# Shaping a minibinder for a Camelimonas DUF6378 protein

An arginine stood out at this site, its long, charged side chain just a helical turn from a stretch of nonpolar residues. It belonged to our target, a DUF6378 domain-containing protein from Camelimonas. Every structure and binding effect you will meet here was computed, and none was measured in an experiment.

The target sequence: MTHPVRSILDHCAAIVDQRGQPYGGIEDSFARAATIAGALIGKALDPADVALVLHAVKLARLAGNPGHADSYDDGINYLAFARHLRGVPAPTVKTYDPIRTPIPI

The starting minibinder, 77 residues long: QDVEELIREFAEDALEEDGVDDFFVDILEDLAEFLEFLFEYAAKYNIGNPELLKRIKENVKVLRELLKAIEAKRKQR

The two are predicted to dock like this:
């Protein structure tokens, strides 16, 4: 049986697979968005920073409407896009210590 | 002026060749929402250069008009 949180993450991954394929991909979309946003505000923007800002937009949407499921999914994906575009490497095997105090639900 | 032409170029690219790039359009919708929030916050607290605020407001209005045109074309096809 899959924990409900795992199912949420699986759904977010499926959205990425469905939406990113036919139209130039994630990298191109955020590069184009950064070009437009930079022109609009008169300052060059990093594509990873655009993704991070859009993650924050989804958090703000949730503050006003905490039942809006799409904003959770989009917010998760925007943060993952930001990490990817920034080039932050995946953690190594020794990054998790299961002895640490669990966070209550 | 120059920003309107840039946005129009990207909108034409999104529409003409193969259909609509829904992912890119969604990104632009969210970006417009952010810029509108930024304008409202800066205006409320008197933050920033007034010319910059006027420029942001005008440019977001252009972006919104083009996004509306994109959506109308998607529905007509």
């Amino acid at each position: 049986m899959t924990h409900p949180v795992r199912s949420i993450l699986d759904h977010c991954a499926a959205i990425v697979d469905q939406r990113g394929q036919p139209y130039g991909g994630i990298e191109d979309s955020f590069a184009r968005a950064a070009t437009i946003a930079g022109a609009l505000i008169g300052k060059a923007l990093d594509p990873a920073d655009v993704a991070l800002v859009l993650h924050a937009v989804k958090l703000a949407r949730l503050a006003g409407n905490p039942g809006h499921a799409d904003s959770y999914d989009d917010g998760i994906n925007y943060l993952a896009f930001a990490r990817h575009l920034r080039g932050v490497p995946a953690p190594t095997v020794k990054t998790y210590d299961p002895i640490r105090t669990p966070i209550p639900i | 002026q120059d920003v309107e032409e840039l946005i129009r170029e990207f909108a034409e690219d999104a529409l003409e060749e193969d259909g609509v790039d829904d992912f890119f359009v969604d990104i632009l919708e969210d970006l417009a929402e952010f810029l509108e929030f930024l304008f409202e916050y800066a205006a409320k607290y008197n933050i920033g250069n007034p010319e910059l605020l006027k420029r942001i407001k005008e440019n977001v209005k252009v972006l919104r008009e083009l996004l509306k045109a994109i959506e109308a074309k998607r529905k007509q096809r």

That arginine was target R32. The binder's first helix lay along target R32 to L40, while its second reached across to target V57, K58 and R61. A script chose the replacements, and each mutant was built on, and compared with, the best design so far, which I'll call the current lead.

## F34W and L35F

We began on the second helix, where binder F34 touched target V53 and V57, and binder L35 touched target L40. With both enlarged, the mutant outperformed the start in silico and became the current lead. W34 added target L45, and F35 added target A37 and I41. The larger side chains probably covered this nonpolar patch more fully, though we cannot divide the credit.

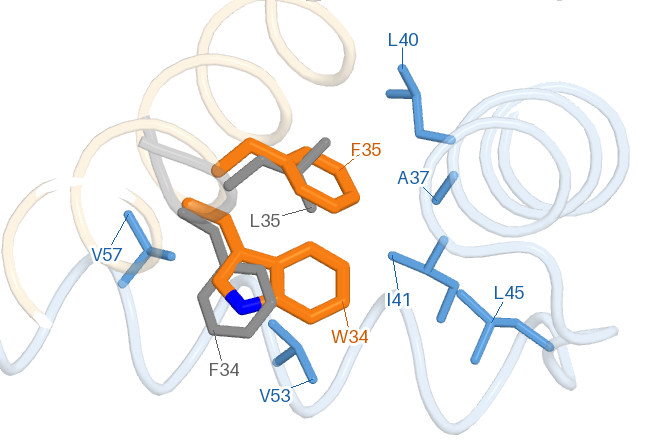
F34W and L35F beside target A37, L40, I41, L45, V53 and V57, with old side chains gray, new ones orange and target residues blue. Each close-up shows one of several predicted models, with close polar atoms joined by dashes; only those that persist from model to model count as bonds in the text.

## F35Y and I56G

Binder F35 rested against target A37, L40 and I41, while binder I56 grazed the latter two. Predicted binding was far weaker. Y35 kept its neighbors and hydrogen-bonded to the backbone of target A37, and G56 brushed only L40. Burying a hydroxyl may have been costly, or glycine may have loosened the third helix.

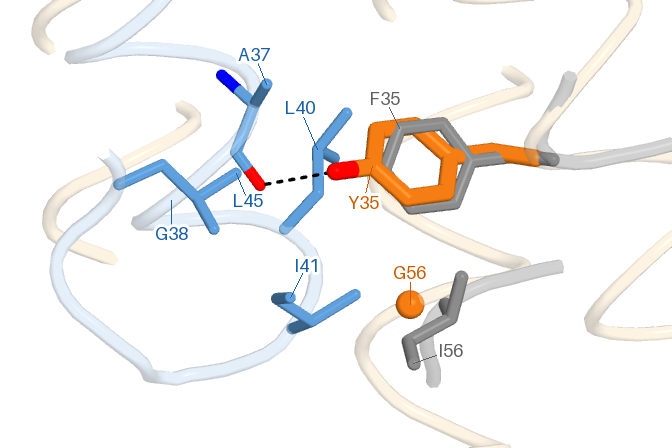
F35Y and I56G near target A37, L40 and I41.

## F23I and N59M

Binder F23 contacted target I26, S29, F30 and F81, and binder N59 touched target L40. This pair underperformed in silico. M59 stayed against L40, but I23 met only target R19, and binder D21 lost its salt bridge to target R32. Isoleucine, branched near its backbone, perhaps fitted poorly, although methionine could share the blame.

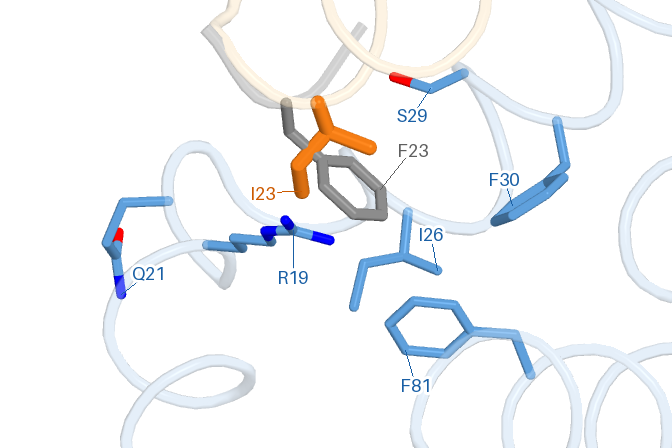
F23I with target R19, I26, S29, F30 and F81.

## G48H

Binder G48 sat in a loop, without lasting target contact. Histidine there gave weaker predicted binding. It made no steady contact either, so the interface offered no explanation.

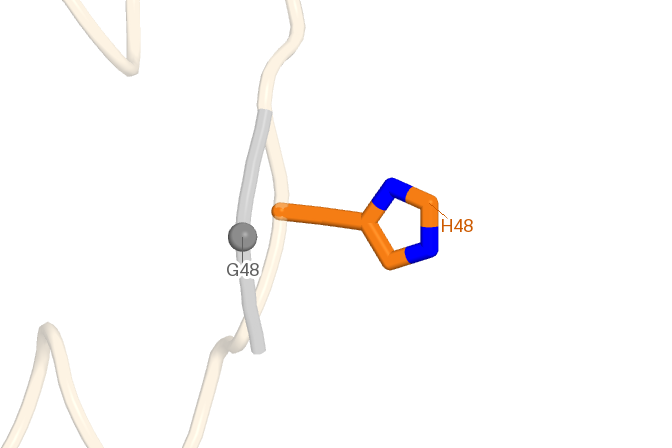
G48H, with no target residue near enough to draw.

## D22Q and W34D

Binder D22 had no regular partner, whereas binder W34 lay against target L45, V53 and V57. In silico, the mutant underperformed by a wide margin. Q22 skimmed target R19 and Y23. D34 kept V57 and formed a salt bridge with target R61, but lost L45 and V53. The new charge pair was probably poor compensation for the nonpolar cover.

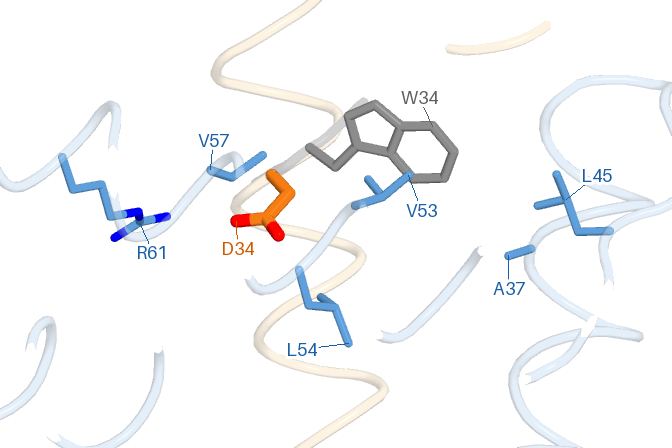
W34D among target L45, V53, V57 and R61.

## D13W

On the first helix, binder D13 only grazed target R32. Predicted binding weakened with tryptophan. The ring did settle against R32, but binder D21 lost its bridge to that arginine and binder F10 left target T35, suggesting that the bulk disturbed its neighbors.

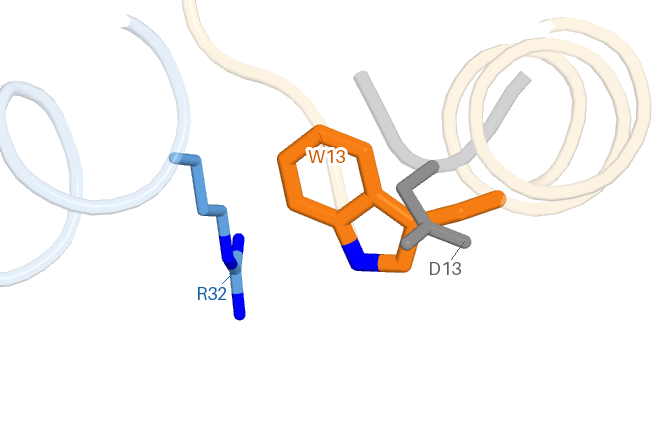
D13W next to target R32.

## L31K

Binder L31 touched target A33. The lysine mutant heavily underperformed the current lead in silico, and it could not be placed reliably on the target. Presumably a charge was hard to accommodate against this nonpolar surface.

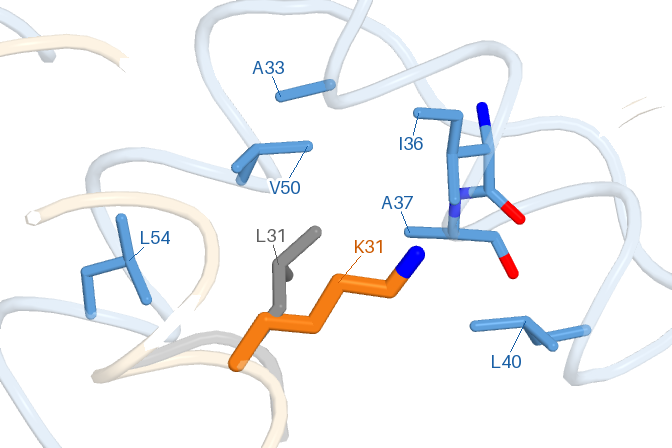
L31K facing target A33, I36, A37, L40 and L54.

## F23W and D30N

Binder F23 still lay against target I26, S29, F30 and F81. Binder D30 touched target L54, bridged to K58 and hydrogen-bonded to Y78. Predicted binding became much weaker, and the binder's position was left uncertain. Tryptophan may have been too large, and asparagine lacked the charge for a salt bridge; either could have been responsible.

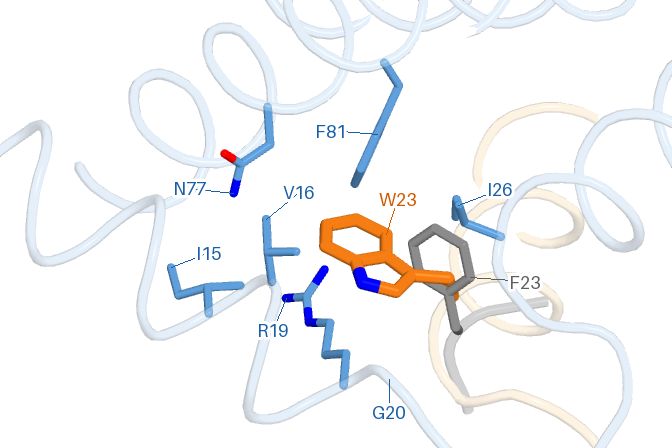
F23W near target R19, I26 and F81.

## L31F

Back at binder L31, the neighbor of target A33, came an aromatic replacement. It underperformed in silico. F31 reached target I36, A37 and L40, but binder F24 lost target A33, and the contacts from binder F10 to target T35 and binder D21 to target R32 disappeared. The ring may have wedged the surfaces apart.

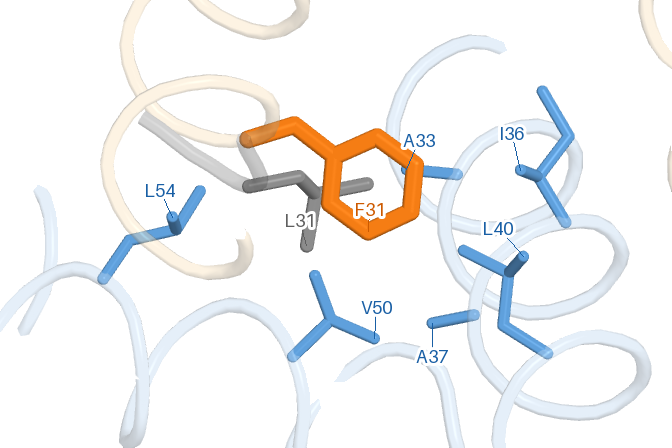
L31F with target A33, I36, A37 and L40.

## W34I and F35A

Together, binder W34 and F35 covered target A37, L40, I41, L45, V53 and V57. Shrinking both left predicted binding far weaker. No dependable arrangement of the complex emerged, which suggested that this patch needed bulk as well as nonpolar character.

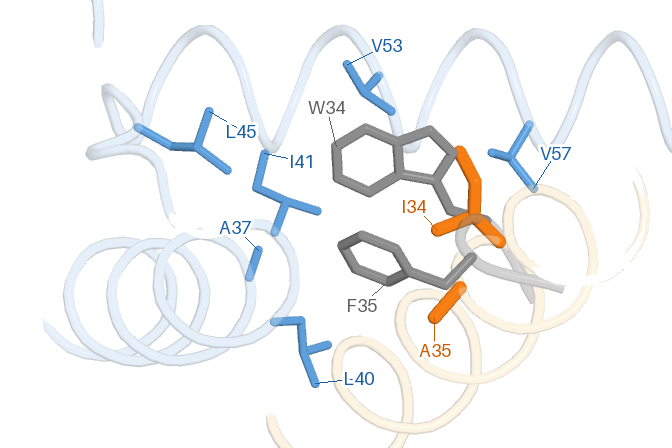
W34I and F35A opposite target A37, L40, I41, L45, V53 and V57.

## F23L

Next, leucine replaced binder F23, the ring against target I26, S29, F30 and F81. Predicted binding was stronger, and this mutant became the current lead. L23 kept I26 and S29, gave up both target phenylalanines and picked up target R19. Notice that isoleucine had held only R19. Leucine branches farther from the backbone, and its shape may have suited this spot better.

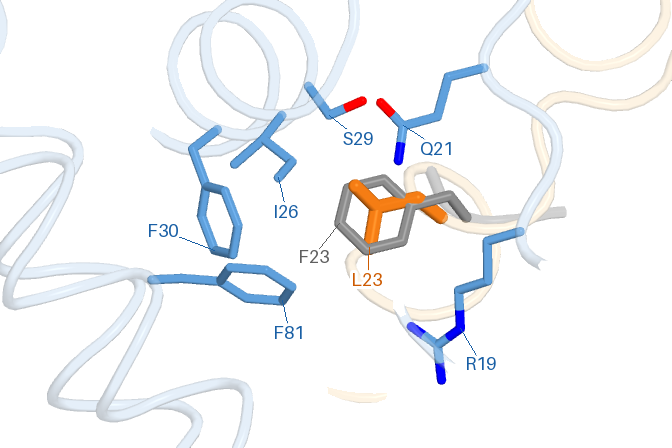
F23L beside target R19, I26, S29, F30 and F81.

## D21S and F24H

Binder D21 formed a salt bridge with target R32, and binder F24 touched target S29, R32 and A33. The mutant outperformed the current lead in silico and took its place. S21 had no steady partner, but H24 hydrogen-bonded to S29. Binder E9 gained a backbone hydrogen bond with R32, and binder F10 shifted from target T35 to S29.

So the D21 bridge was dispensable in this setting. A polar ring plausibly suited the serine, though neither replacement was tested alone.

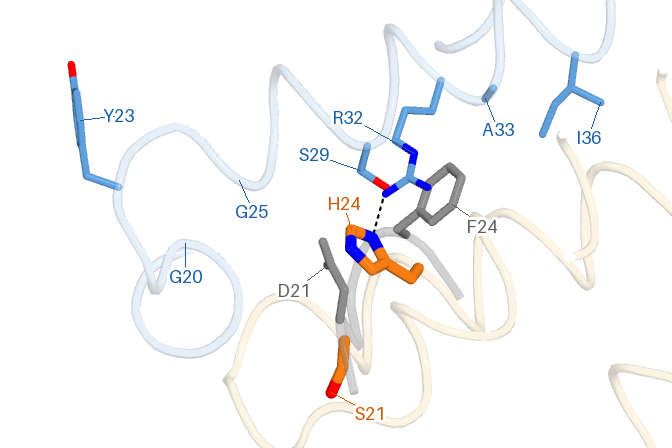
F24H and D21S near target Y23, S29, R32 and A33.

## V20P and K57S

Binder V20 made backbone hydrogen bonds with target R19 and Q21 and touched P22 and G25; binder K57 had no steady partner. Predicted binding turned out much weaker. P20 merely brushed target Y23, S57 remained unengaged, and binder G19 lost its backbone bond to Q21. Proline has no amide hydrogen to donate and probably disrupted this pairing, though K57S may have contributed.

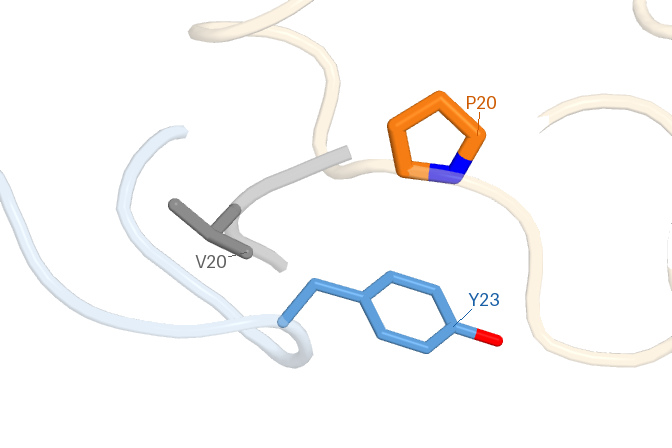
V20P near target Y23, with the old binder laid onto the new pose.

## D13W and G48H

In the current lead, binder D13 formed a salt bridge with target R32, while binder G48 still lacked a partner. The double mutant underperformed badly in silico. W13 leaned on target D28 and R32, H48 found no steady contact, and hydrogen bonds from binder E9 to R32 and binder G19 to target Q21 vanished. Losing the charge pair was one plausible cause.

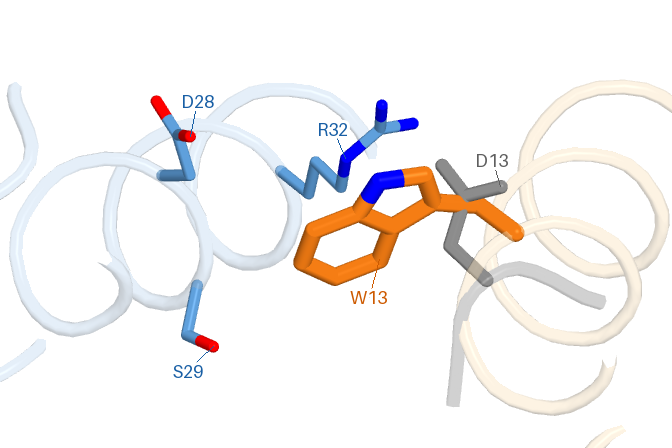
D13W by target D28, S29 and R32, with the old binder laid onto the new pose.

## D13W

Here tryptophan alone replaced binder D13, the charged partner of target R32. Far weaker predicted binding followed. W13 touched R32, but binder E9 lost its bond there, and binder L6 slid from target I36 to T35. Tryptophan apparently unsettled the first helix, and it may have cost more than before because it now removed a salt bridge directly.

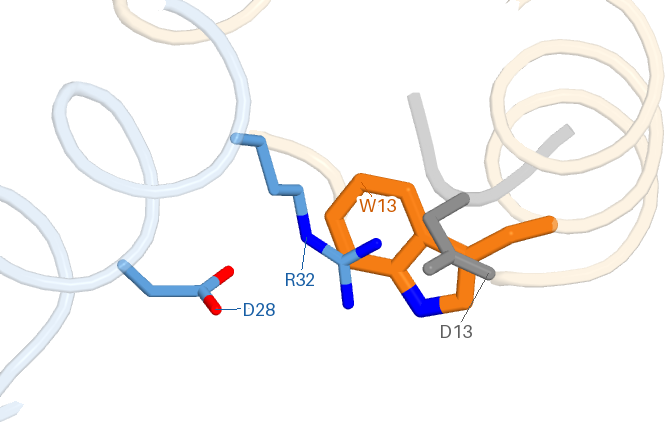
D13W with target D28 and R32, the old binder laid onto the new pose.

## I47L

Binder I47 was a loop residue with no lasting target contact. Leucine underperformed it greatly in silico. L47 was equally unengaged, yet binder D18 and G19 lost their hold on target P22 and Q21. Local contacts did not explain those distant changes.

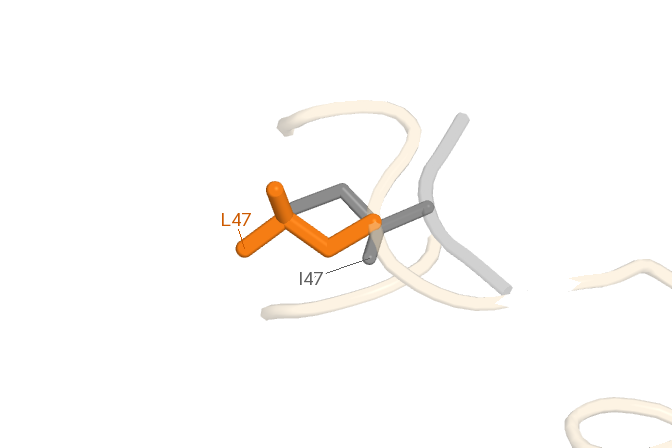
I47L, with no target residue within drawing range.

## G48H

Binder G48, still without a target partner, now became histidine on its own. Predicted binding was much weaker. Again H48 made no steady contact. Perhaps the loop needed a backbone shape that glycine adopts easily, but the contacts could not tell us.

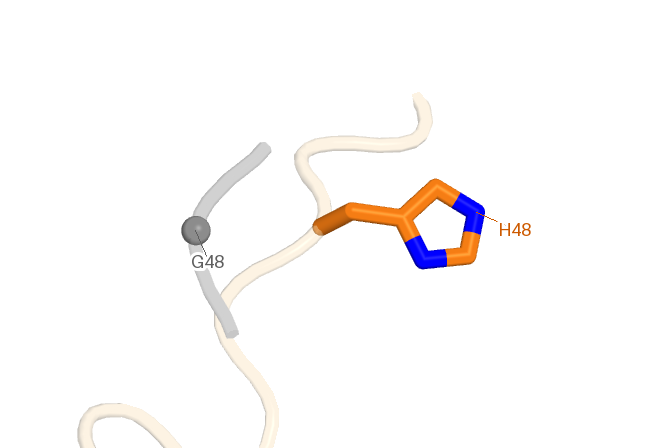
G48H, with the old binder laid onto the new pose and no target residue close enough to draw.

## D13W and L31I

Binder D13 bridged to target R32, and binder L31 touched target A33. This combination strongly underperformed in silico. I31 kept A33 and added target L54, while W13 lay against R32 and binder E9 lost its hydrogen bond there. Since D13W alone had done comparable damage, isoleucine's own effect remained unclear.

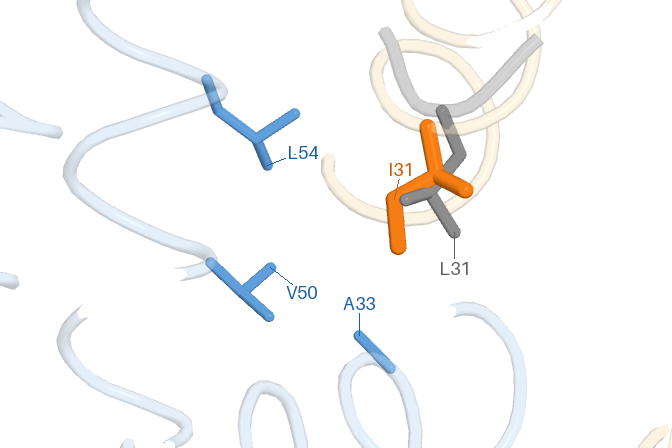
L31I beside target A33, V50 and L54.

## What this target wants

The best design overall carried D21S, F23L, F24H, F34W and L35F. It far outperformed the start in silico, with a confidently modelled interface.

Its sequence: QDVEELIREFAEDALEEDGVSDLHVDILEDLAEWFEFLFEYAAKYNIGNPELLKRIKENVKVLRELLKAIEAKRKQR

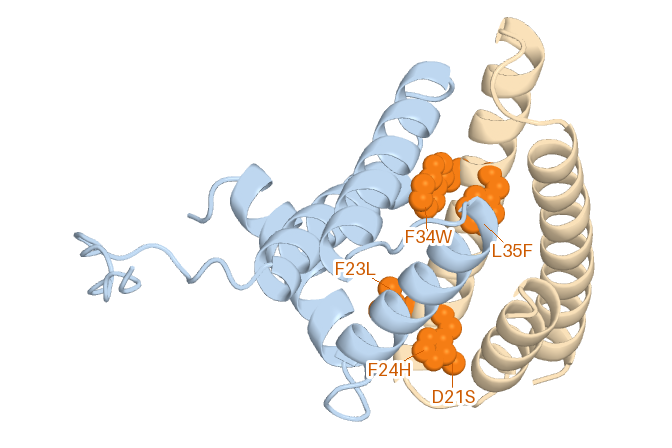
The whole final complex, target pale blue and binder pale orange, with side chains that differ from the start as orange spheres.

What should you take away? The predictions favored large aromatics at binder 34 and 35, over target A37, L40 and V53. They favored leucine at binder 31, against target A33, and at binder 23, against target R19 and I26. Histidine at binder 24, paired with serine at 21, supplied a polar partner for target S29.

Around this core, the favored design kept acidic side chains opposite the target's positive charges: binder D13 with target R32, D26 with R19, D30 with K58 and R61, and E33 with R61. Of these, only D13 was replaced alone. Binder G19 and V20 added backbone hydrogen bonds around target Q21.

The predictions argued against tryptophan at binder 13, lysine or phenylalanine at 31, and the tested loop replacements at 47 and 48. On evidence from paired replacements, they also discouraged proline at binder 20 and small or charged side chains over the nonpolar patch. Throughout, a new contact was no guarantee of stronger predicted binding, especially when neighboring contacts were lost.